Supplementary note: sequential substitutions in a minibinder modelled against an archaeal AHSA1-like domain

An exposed methionine on a helix of the target lay near the middle of the site studied here, flanked by leucines, a tyrosine and a few polar side chains. The target was the Activator of Hsp90 ATPase homologue 1/2-like C-terminal domain-containing protein from Candidatus Heimdallarchaeota archaeon LC_3, possibly one domain of the full protein. The binder was a helical minibinder of 73 residues. Structures and outcomes alike were computed, not measured, so every statement about binding is a prediction.

Target sequence: MYEMIQEITIESNINNVYDALVEEEQLTQWWTHSVKTKPVIGSTSEFGFYGGQVVFKMTVIDLKKPKSVQWECVGGLPEWVDTKLSFTLKEHENRTVLRFKHLNWKSTENLFGMVNHSWALYLKSLKDFIETGTGAPNTT
Starting binder sequence: SKDEIISRLARETVREVMRQKREAGKPMSREELVYRLITLFYKRLRENGLGFLPLQEKQRAYKVLFREFDAAQ

Computed backbone of the complex, before any changes:
């Protein structure tokens, strides 16, 4: 099994970063305009892309406020099923270090590289949203 | 132009995936069709020097892909 690992520093306190990861209205500002989610373990979140041509269905599997959020993909694209998204946060002074993982990939030969590159861009979008109020979400 | 290349690759990708669908011995789910479209399109973009696109251009390229797919059905 393979994983992507990325780390960014966001110039904001840990609670602001955590809220941007779990609140439906904030997720629409940095990731995609098409979000349905509740911060409840066991609930299924939906994240839509490409005009709804892809809708990732993600079960919330961890909510340890303010330090950890995880989802497990249960639908959307075959290669994504059973993969996990993991966001872990550590605060140092008035900055937050976010460590991101996309776990449980079965192959690196198909969509892995594109998805890895896209996560770098969306994590930049998250940073920009929190620090300036403006992200770059998927707009379909 | 980049847009002309993207449009051509989108049409060619749809044509190939539709061929695969016709030659399959069983009905192919929508999720499998979309997966094949995205995967093959990404491969062809990469082979043509377009493996990296900014998010806005990527969104636009995949909208072209799915517009071509809709037209082919």
């Amino acid at each position: 099994m393979y994983e992507m690992i990325q780390e960014i520093t966001i110039e904001s306190n840990i609670n602001n970063v955590y809220d941007a990861l779990v609140e439906e209205e904030q997720l629409t500002q940095w990731w995609t305009h098409s979000v349905k989610t509740k911060p409840v373990i066991g609930s299924t979140s939906e994240f839509g892309f490409y005009g709804g041509q892809v809708v990732f269905k993600m079960t919330v599997i961890d909510l340890k406020k303010p330090k950890s959020v995880q989802w497990e993909c249960v639908g959307g694209l075959p290669e994504w099923v059973d993969t996990k998204l993991s966001f872990t946060l550590k605060e140092h002074e008035n900055r937050t270090v976010l460590r991101f993982k996309h776990l449980n990939w079965k192959s690196t030969e198909n969509l892995f590289g594109m998805v890895n590159h896209s996560w770098a861009l969306y994590l930049k979008s998250l940073k920009d949203f929190i620090e300036t109020g403006t992200g770059a979400p998927n707009t379909t | 132009s980049k847009d002309e290349i993207i449009s051509r690759l989108a049409r060619e990708t749809v044509r190939e995936v539709m061929r695969q669908k016709r030659e399959a011995g069983k009905p192919m789910s929508r999720e499998e069709l979309v997966y094949r479209l995205i995967t093959l399109f990404y491969k062809r973009l990469r082979e043509n020097g377009l493996g990296f696109l900014p998010l806005q251009e990527k969104q636009r390229a995949y909208k072209v892909l799915f517009r071509e797919f809709d037209a082919a059905q």

The methionine is M114 of the target. In the starting model, Y42 on the binder's helix 2 lay against it, while I38 on the same helix covered target L77 and L111. On the binder's helix 3, L55 sat on target L121 and Y122, K58 hydrogen-bonded to target S118, and Q59 reached the target's C-terminal tail. Y62 and F66 met target Y50 at the other end of helix 3. Each trial below started from the baseline, meaning the best design up to that point, and a change was carried forward only if it was predicted to surpass that design.

Trial 1 tested Y42W, on the binder's helix 2. The likely effect of Y42W was that binding became neither stronger nor weaker, so the baseline kept Y42. Tyrosine and tryptophan both lay against target M114. I38 lost its contact with target L111, and Q59 lost a hydrogen bond to the backbone of target T139, apparently at little cost. One aromatic ring probably stood in for the other beside the methionine.

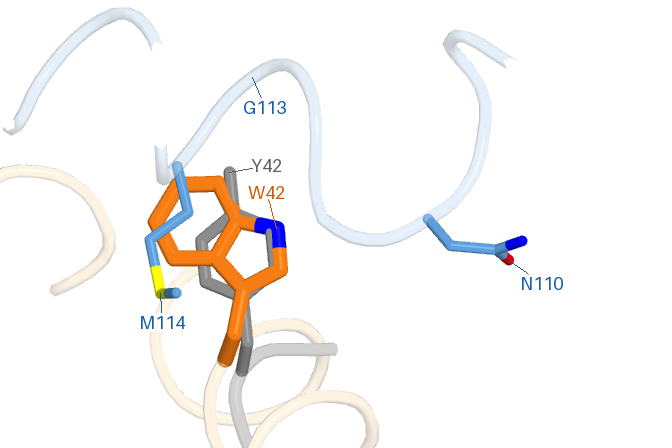
Close-up of Y42W, with the old side chain in gray, the new one in orange and target residues N110, G113 and M114 in blue. Throughout, dashed lines are the polar contacts of just the one model drawn; the text counts only contacts that most of the models share.

Trial 2 tested R30L, near the start of the binder's helix 2. The predicted binding call was unchanged relative to the baseline, and R30 was retained. The arginine had hydrogen-bonded to both the side chain and the backbone of target Q53, a strand residue. The leucine made no lasting contact with the target, although I38 gained one with target Y50. The polar link to Q53 was therefore probably not decisive.

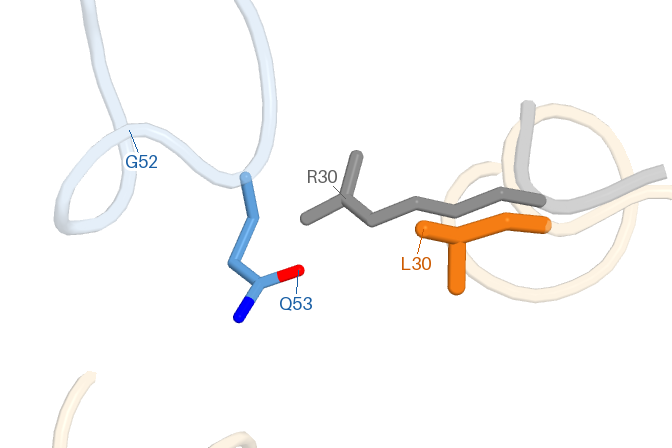
Close-up of R30L beside target residues G52 and Q53.

Trial 3 tested K58M, on the binder's helix 3. Versus the baseline, the K58M variant was probably the weaker binder, and it was not carried forward. The lysine had hydrogen-bonded to target S118, a helix residue, whereas the methionine found no stable partner. Q59 gained a hydrogen bond to target Y122 but lost those to target T139, and I38 lost L111. A likely reason is that methionine could not replace the lysine's polar link to the serine.

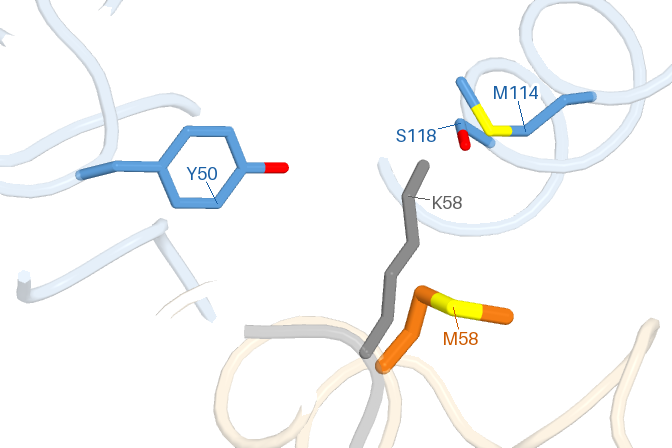
Close-up of K58M with target residues Y50, M114 and S118.

Trial 4 tested K58L at the same position. When K58L was introduced, the modelled complex with the target was weaker, and the baseline again stayed as it was. The leucine only grazed target S118 and made no hydrogen bond to it. The changes nearby matched those seen with methionine: Q59 exchanged its T139 hydrogen bonds for one to Y122, and I38 moved off L111. A second nonpolar side chain had thus failed to replace the lysine, probably for the same reason.

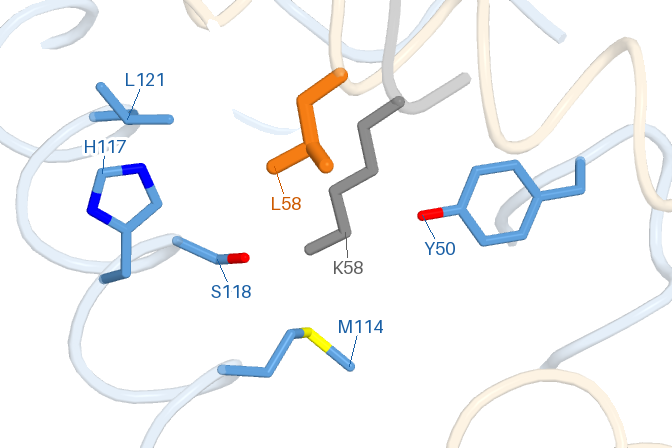
Close-up of K58L with target residues Y50, M114, H117, S118 and L121.

Trial 5 combined L55K+Q59M+F66R, all on the binder's helix 3. What the trio did, basically, was reduce predicted binding by a large margin, and none of it was kept. In the baseline, L55 covered target L121 and Y122, Q59 touched N138 and hydrogen-bonded to T139, and F66 lay on Y50 and Q53. The model could not place the altered binder reliably, so its new contacts cannot be read. Putting charge at two nonpolar contact points may have contributed, but the trial does not separate the three substitutions.

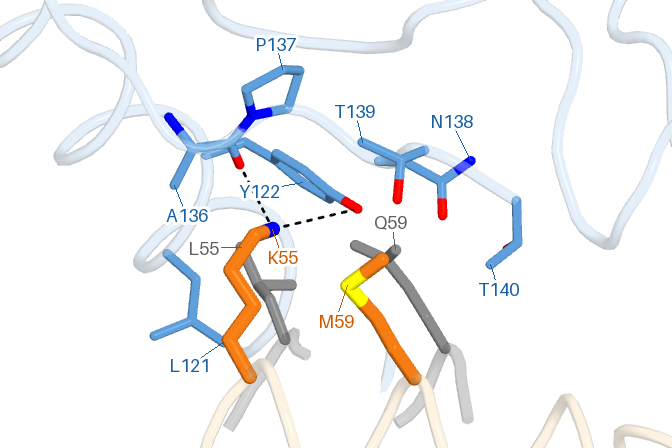
Close-up of L55K and Q59M with target residues L121, Y122, A136, P137, N138, T139 and T140.

Trial 6 returned to helix 2 of the binder with Y42I. The likely effect of Y42I was that binding became much weaker, and Y42 stayed. The isoleucine still touched target M114, and K58 gained a hydrogen bond to target H117, but Q59 lost its hydrogen bonds to T139. Since contact with the methionine survived, the loss of the aromatic ring is a plausible cause, consistent with the tolerated tryptophan.

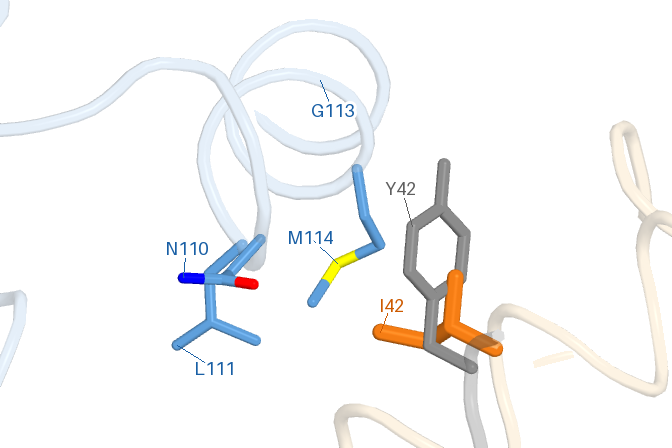
Close-up of Y42I with target residues N110, L111, G113 and M114.

Trial 7 tested Y42M. The predicted binding call was weakened relative to the baseline, which was left unaltered. The new methionine also rested against target M114. T39 picked up a contact with target L111 as I38 lost its own, and Q59 again released T139. Flexible and nonpolar, methionine kept the contact but offered no ring, which fits the preference suggested by the other variants at this position.

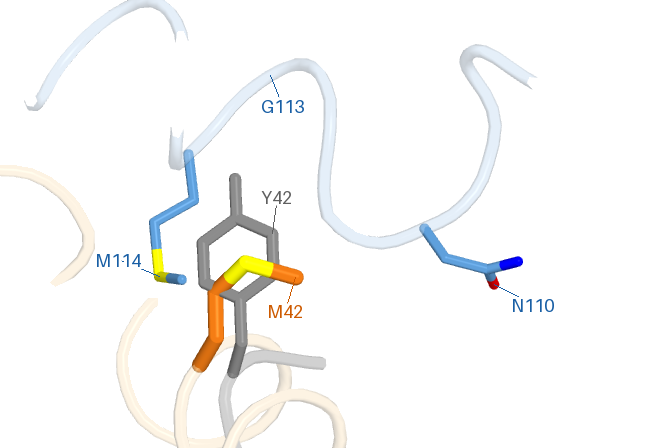
Close-up of Y42M with target residues N110, G113 and M114.

Trial 8 tested E32R, on the binder's helix 2 at the margin of the interface. Versus the baseline, the E32R variant was probably an equally good binder, and E32 was retained. The glutamate had made only slight contact with target P78, a helix residue, and the arginine made no lasting contact at all. Reversing the charge probably mattered little because the side chain had so little to do with the target.

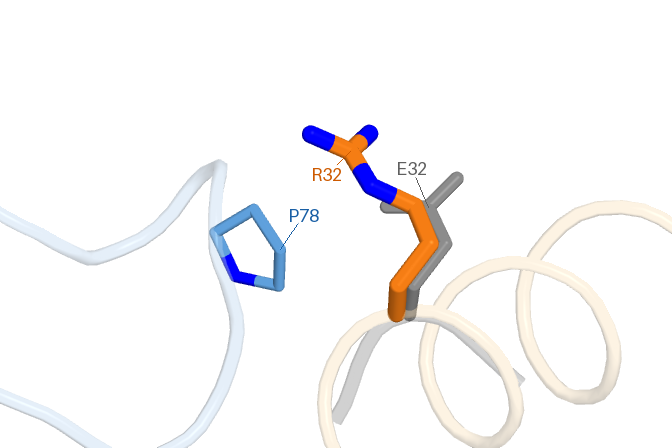
Close-up of E32R beside target residue P78.

Trial 9 tested I38Y, in the middle of the binder's helix 2. When I38Y was introduced, the modelled complex with the target was weaker, and I38 was kept. The isoleucine had covered target L77 and L111. The tyrosine still did so, and it added contacts with Y50, V54 and M114 as well as a hydrogen bond to Y50. F66 also gained V54. These contacts do not explain the result. A larger, more polar side chain may have carried a cost that they do not show.

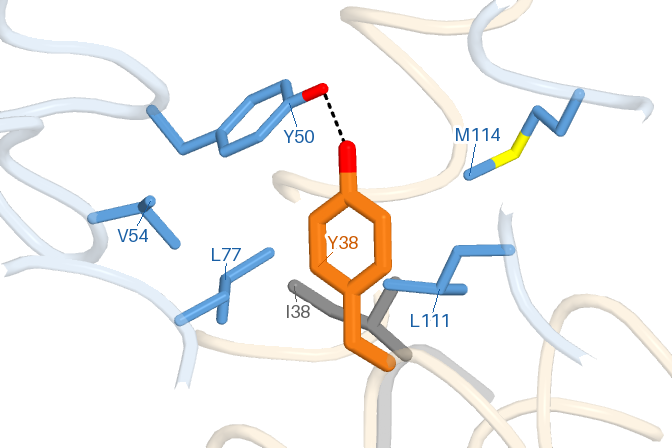
Close-up of I38Y with target residues Y50, V54, L77, L111 and M114.

Trial 10 tested T39A, next to I38 on the binder's helix 2. What T39A did, basically, was boost predicted binding, and A39 became part of the baseline. The threonine had made only marginal contact with target N110 and L111, and the alanine kept just a light touch on L111. I38 gained a contact with target Y50. The contacts explain little of the gain, though a smaller side chain without a hydroxyl may suit the space beside the nonpolar L111.

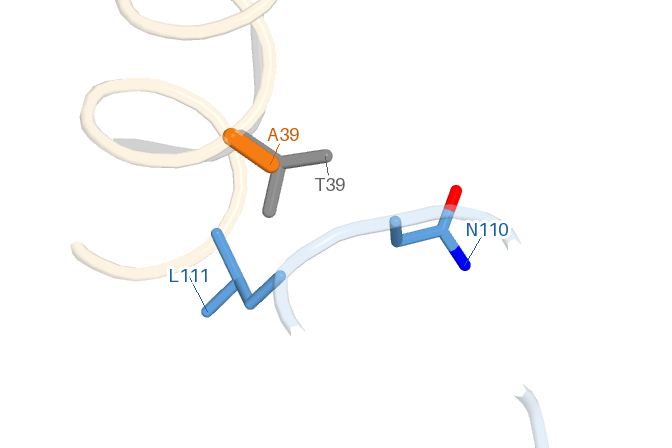
Close-up of T39A with target residues N110 and L111.

Trial 11 combined R30Q+V34E+A39Y on the binder's helix 2. The likely effect of the trio was that binding became weaker, and the baseline kept R30, V34 and A39. R30 lost its hydrogen bond to target Q53, and the glutamine hardly reached that residue. E34 lay against target V54, and Y39 covered N110 and L111. E31 gained contact with G76, while Q59 traded T139 for Y122. A charged side chain against a valine is a doubtful match, but the three effects cannot be separated.

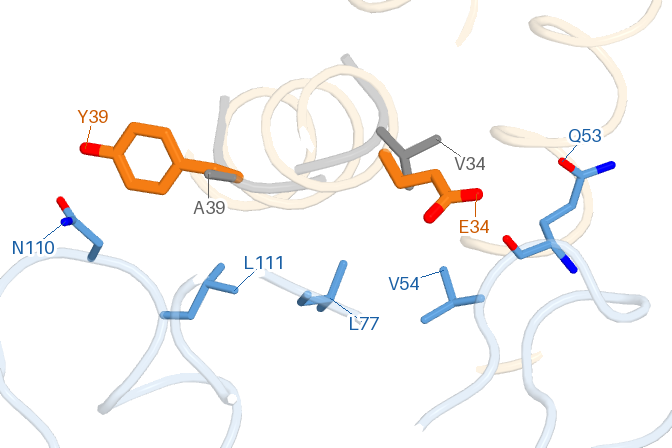
Close-up of V34E and A39Y with target residues Q53, V54, L77, N110 and L111.

Trial 12 tested K58W, on the binder's helix 3. The predicted binding call was much weakened relative to the baseline, so K58 remained. The lysine had contacted target M114 and hydrogen-bonded to S118. The tryptophan kept M114 and added H117, but lost the serine. L55 gained A136, I38 exchanged Y50 for M114, and Q59 left T139 for Y122. Added aromatic surface probably did not make up for the missing polar link, in line with the methionine and leucine variants.

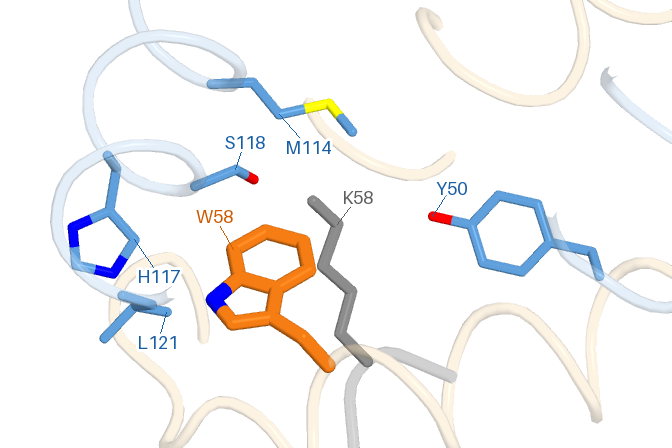
Close-up of K58W with target residues Y50, M114, H117, S118 and L121.

Trial 13 tested Y62F, further along the binder's helix 3. Versus the baseline, the Y62F variant was probably the weaker binder, and Y62 was retained. The tyrosine lay on target Y50, a loop residue. The phenylalanine did too, and it also reached M114. K63 gained a hydrogen bond to the backbone of T140, while I38 lost Y50 and K58 lost M114. The ring was preserved, so the missing hydroxyl is the likeliest cause, though no hydrogen bond from it had been seen.

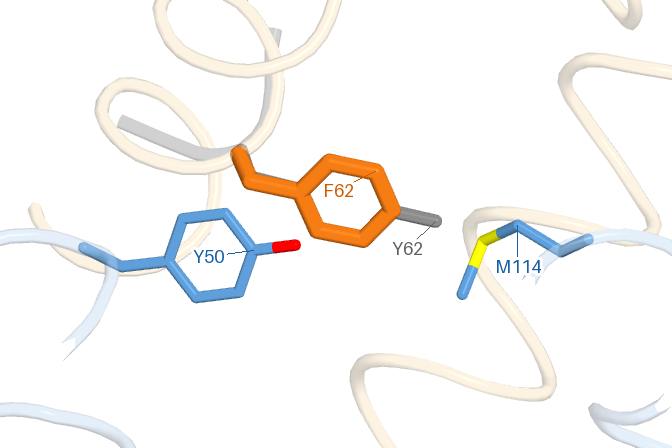
Close-up of Y62F with target residues Y50 and M114.

Trial 14 combined Y35S on the binder's helix 2 with K63A+D70R on its helix 3. When the trio was introduced, the modelled complex with the target was tighter, and all three substitutions joined the baseline. Y35 had covered target L77, P78 and L111 and hydrogen-bonded to E79; the serine only skimmed this area. A63 touched T140, which K63 had not steadily done, and R70 lay against Q53, where D70 had made only slight contact. V34 gained L77, and Q59 gained a hydrogen bond to Y122. The contacts made by A63 and R70 may have helped, but no single substitution can be credited.

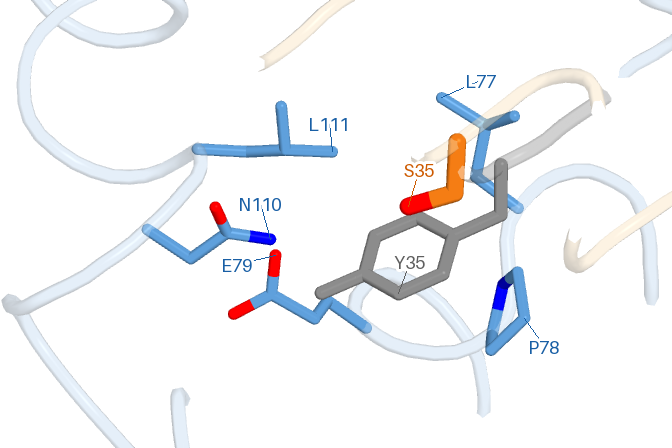
Close-up of Y35S with target residues L77, P78, E79, N110 and L111.

Trial 15 combined A39Q+L55G+A63E. What the trio did, basically, was sharply reduce predicted binding, and the baseline was not altered. Q39 covered target N110 and L111, and E63 still touched T140. G55, however, made no lasting contact where L55 had covered L121 and Y122. Q59 recovered its hydrogen bonds to T139 but lost those to Y122 and the backbone of A136. Loss of the leucine side chain is a plausible contributor, though the other two substitutions may also have mattered.

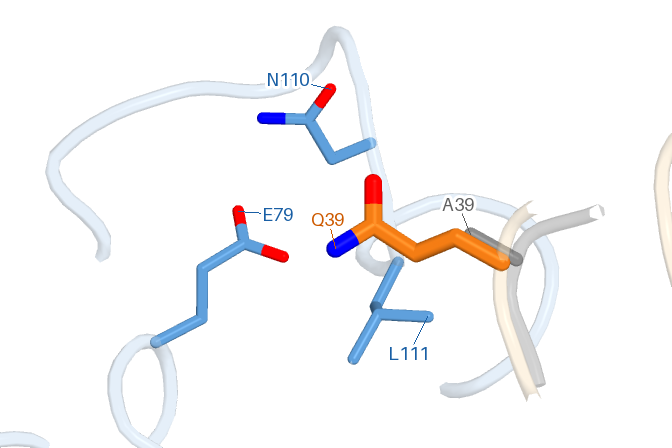
Close-up of A39Q with target residues E79, N110 and L111.

Trial 16 tested L55D alone, on the binder's helix 3. The likely effect of L55D was that binding became much weaker, and L55 was kept. The aspartate only brushed L121 and A136 and lost Y122. K58 also lost its hydrogen bond to S118, and Q59 exchanged Y122 for T139. A small, charged side chain was probably a poor substitute for leucine on this largely nonpolar patch.

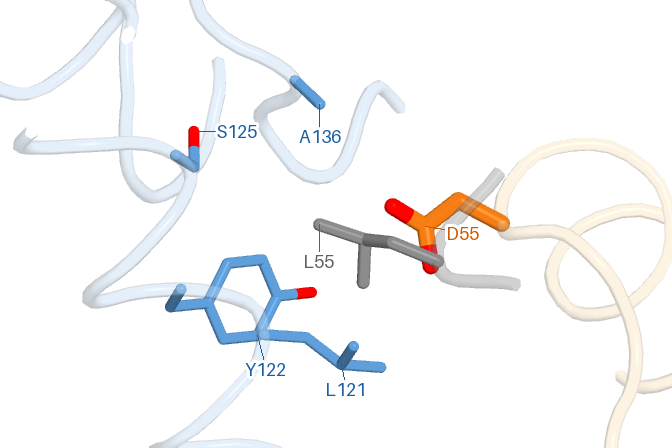
Close-up of L55D with target residues L121, Y122, S125 and A136.

The overall best was the design from trial 14, which carried T39A and Y35S+K63A+D70R. It was predicted to bind far more strongly than the starting design.

Final binder sequence: SKDEIISRLARETVREVMRQKREAGKPMSREELVSRLIALFYKRLRENGLGFLPLQEKQRAYAVLFREFRAAQ

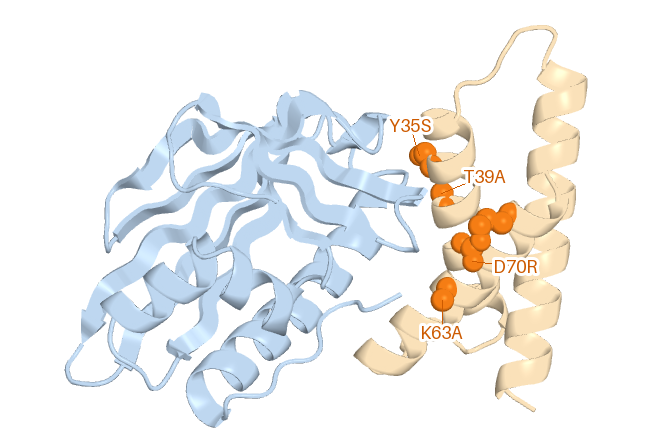
The whole final complex, with the target in pale blue, the binder in pale orange and the side chains that differ from the start as orange spheres.

Taken together, the predictions favor a binder that sets a nonpolar side chain on target L121 and Y122. Leucine at binder position 55 filled that role. Aspartate alone was predicted to be far worse, and lysine and glycine appeared only in combinations that also fell far behind. Beside target M114, position 42 favors an aromatic side chain: tyrosine and tryptophan ranked alike, while methionine and isoleucine did not keep pace. Position 58 favors lysine, which can hydrogen-bond to target S118; nonpolar and aromatic replacements were all predicted to weaken binding. Position 62 favors tyrosine over phenylalanine against target Y50, and position 38 favors isoleucine over tyrosine, even though the tyrosine made more contacts.

Near target L111, position 39 favors alanine over threonine; tyrosine and glutamine were tried there only alongside other changes, in trials that lost ground. Positions 30 and 32 look more forgiving, since R30L and E32R alone left the prediction unchanged. Serine at 35, alanine at 63 and arginine at 70 are favored as a set, with their separate contributions unknown. What the predictions advise against most clearly is charge at position 55 and loss of the lysine at 58. They also caution against judging a substitution by added contacts alone.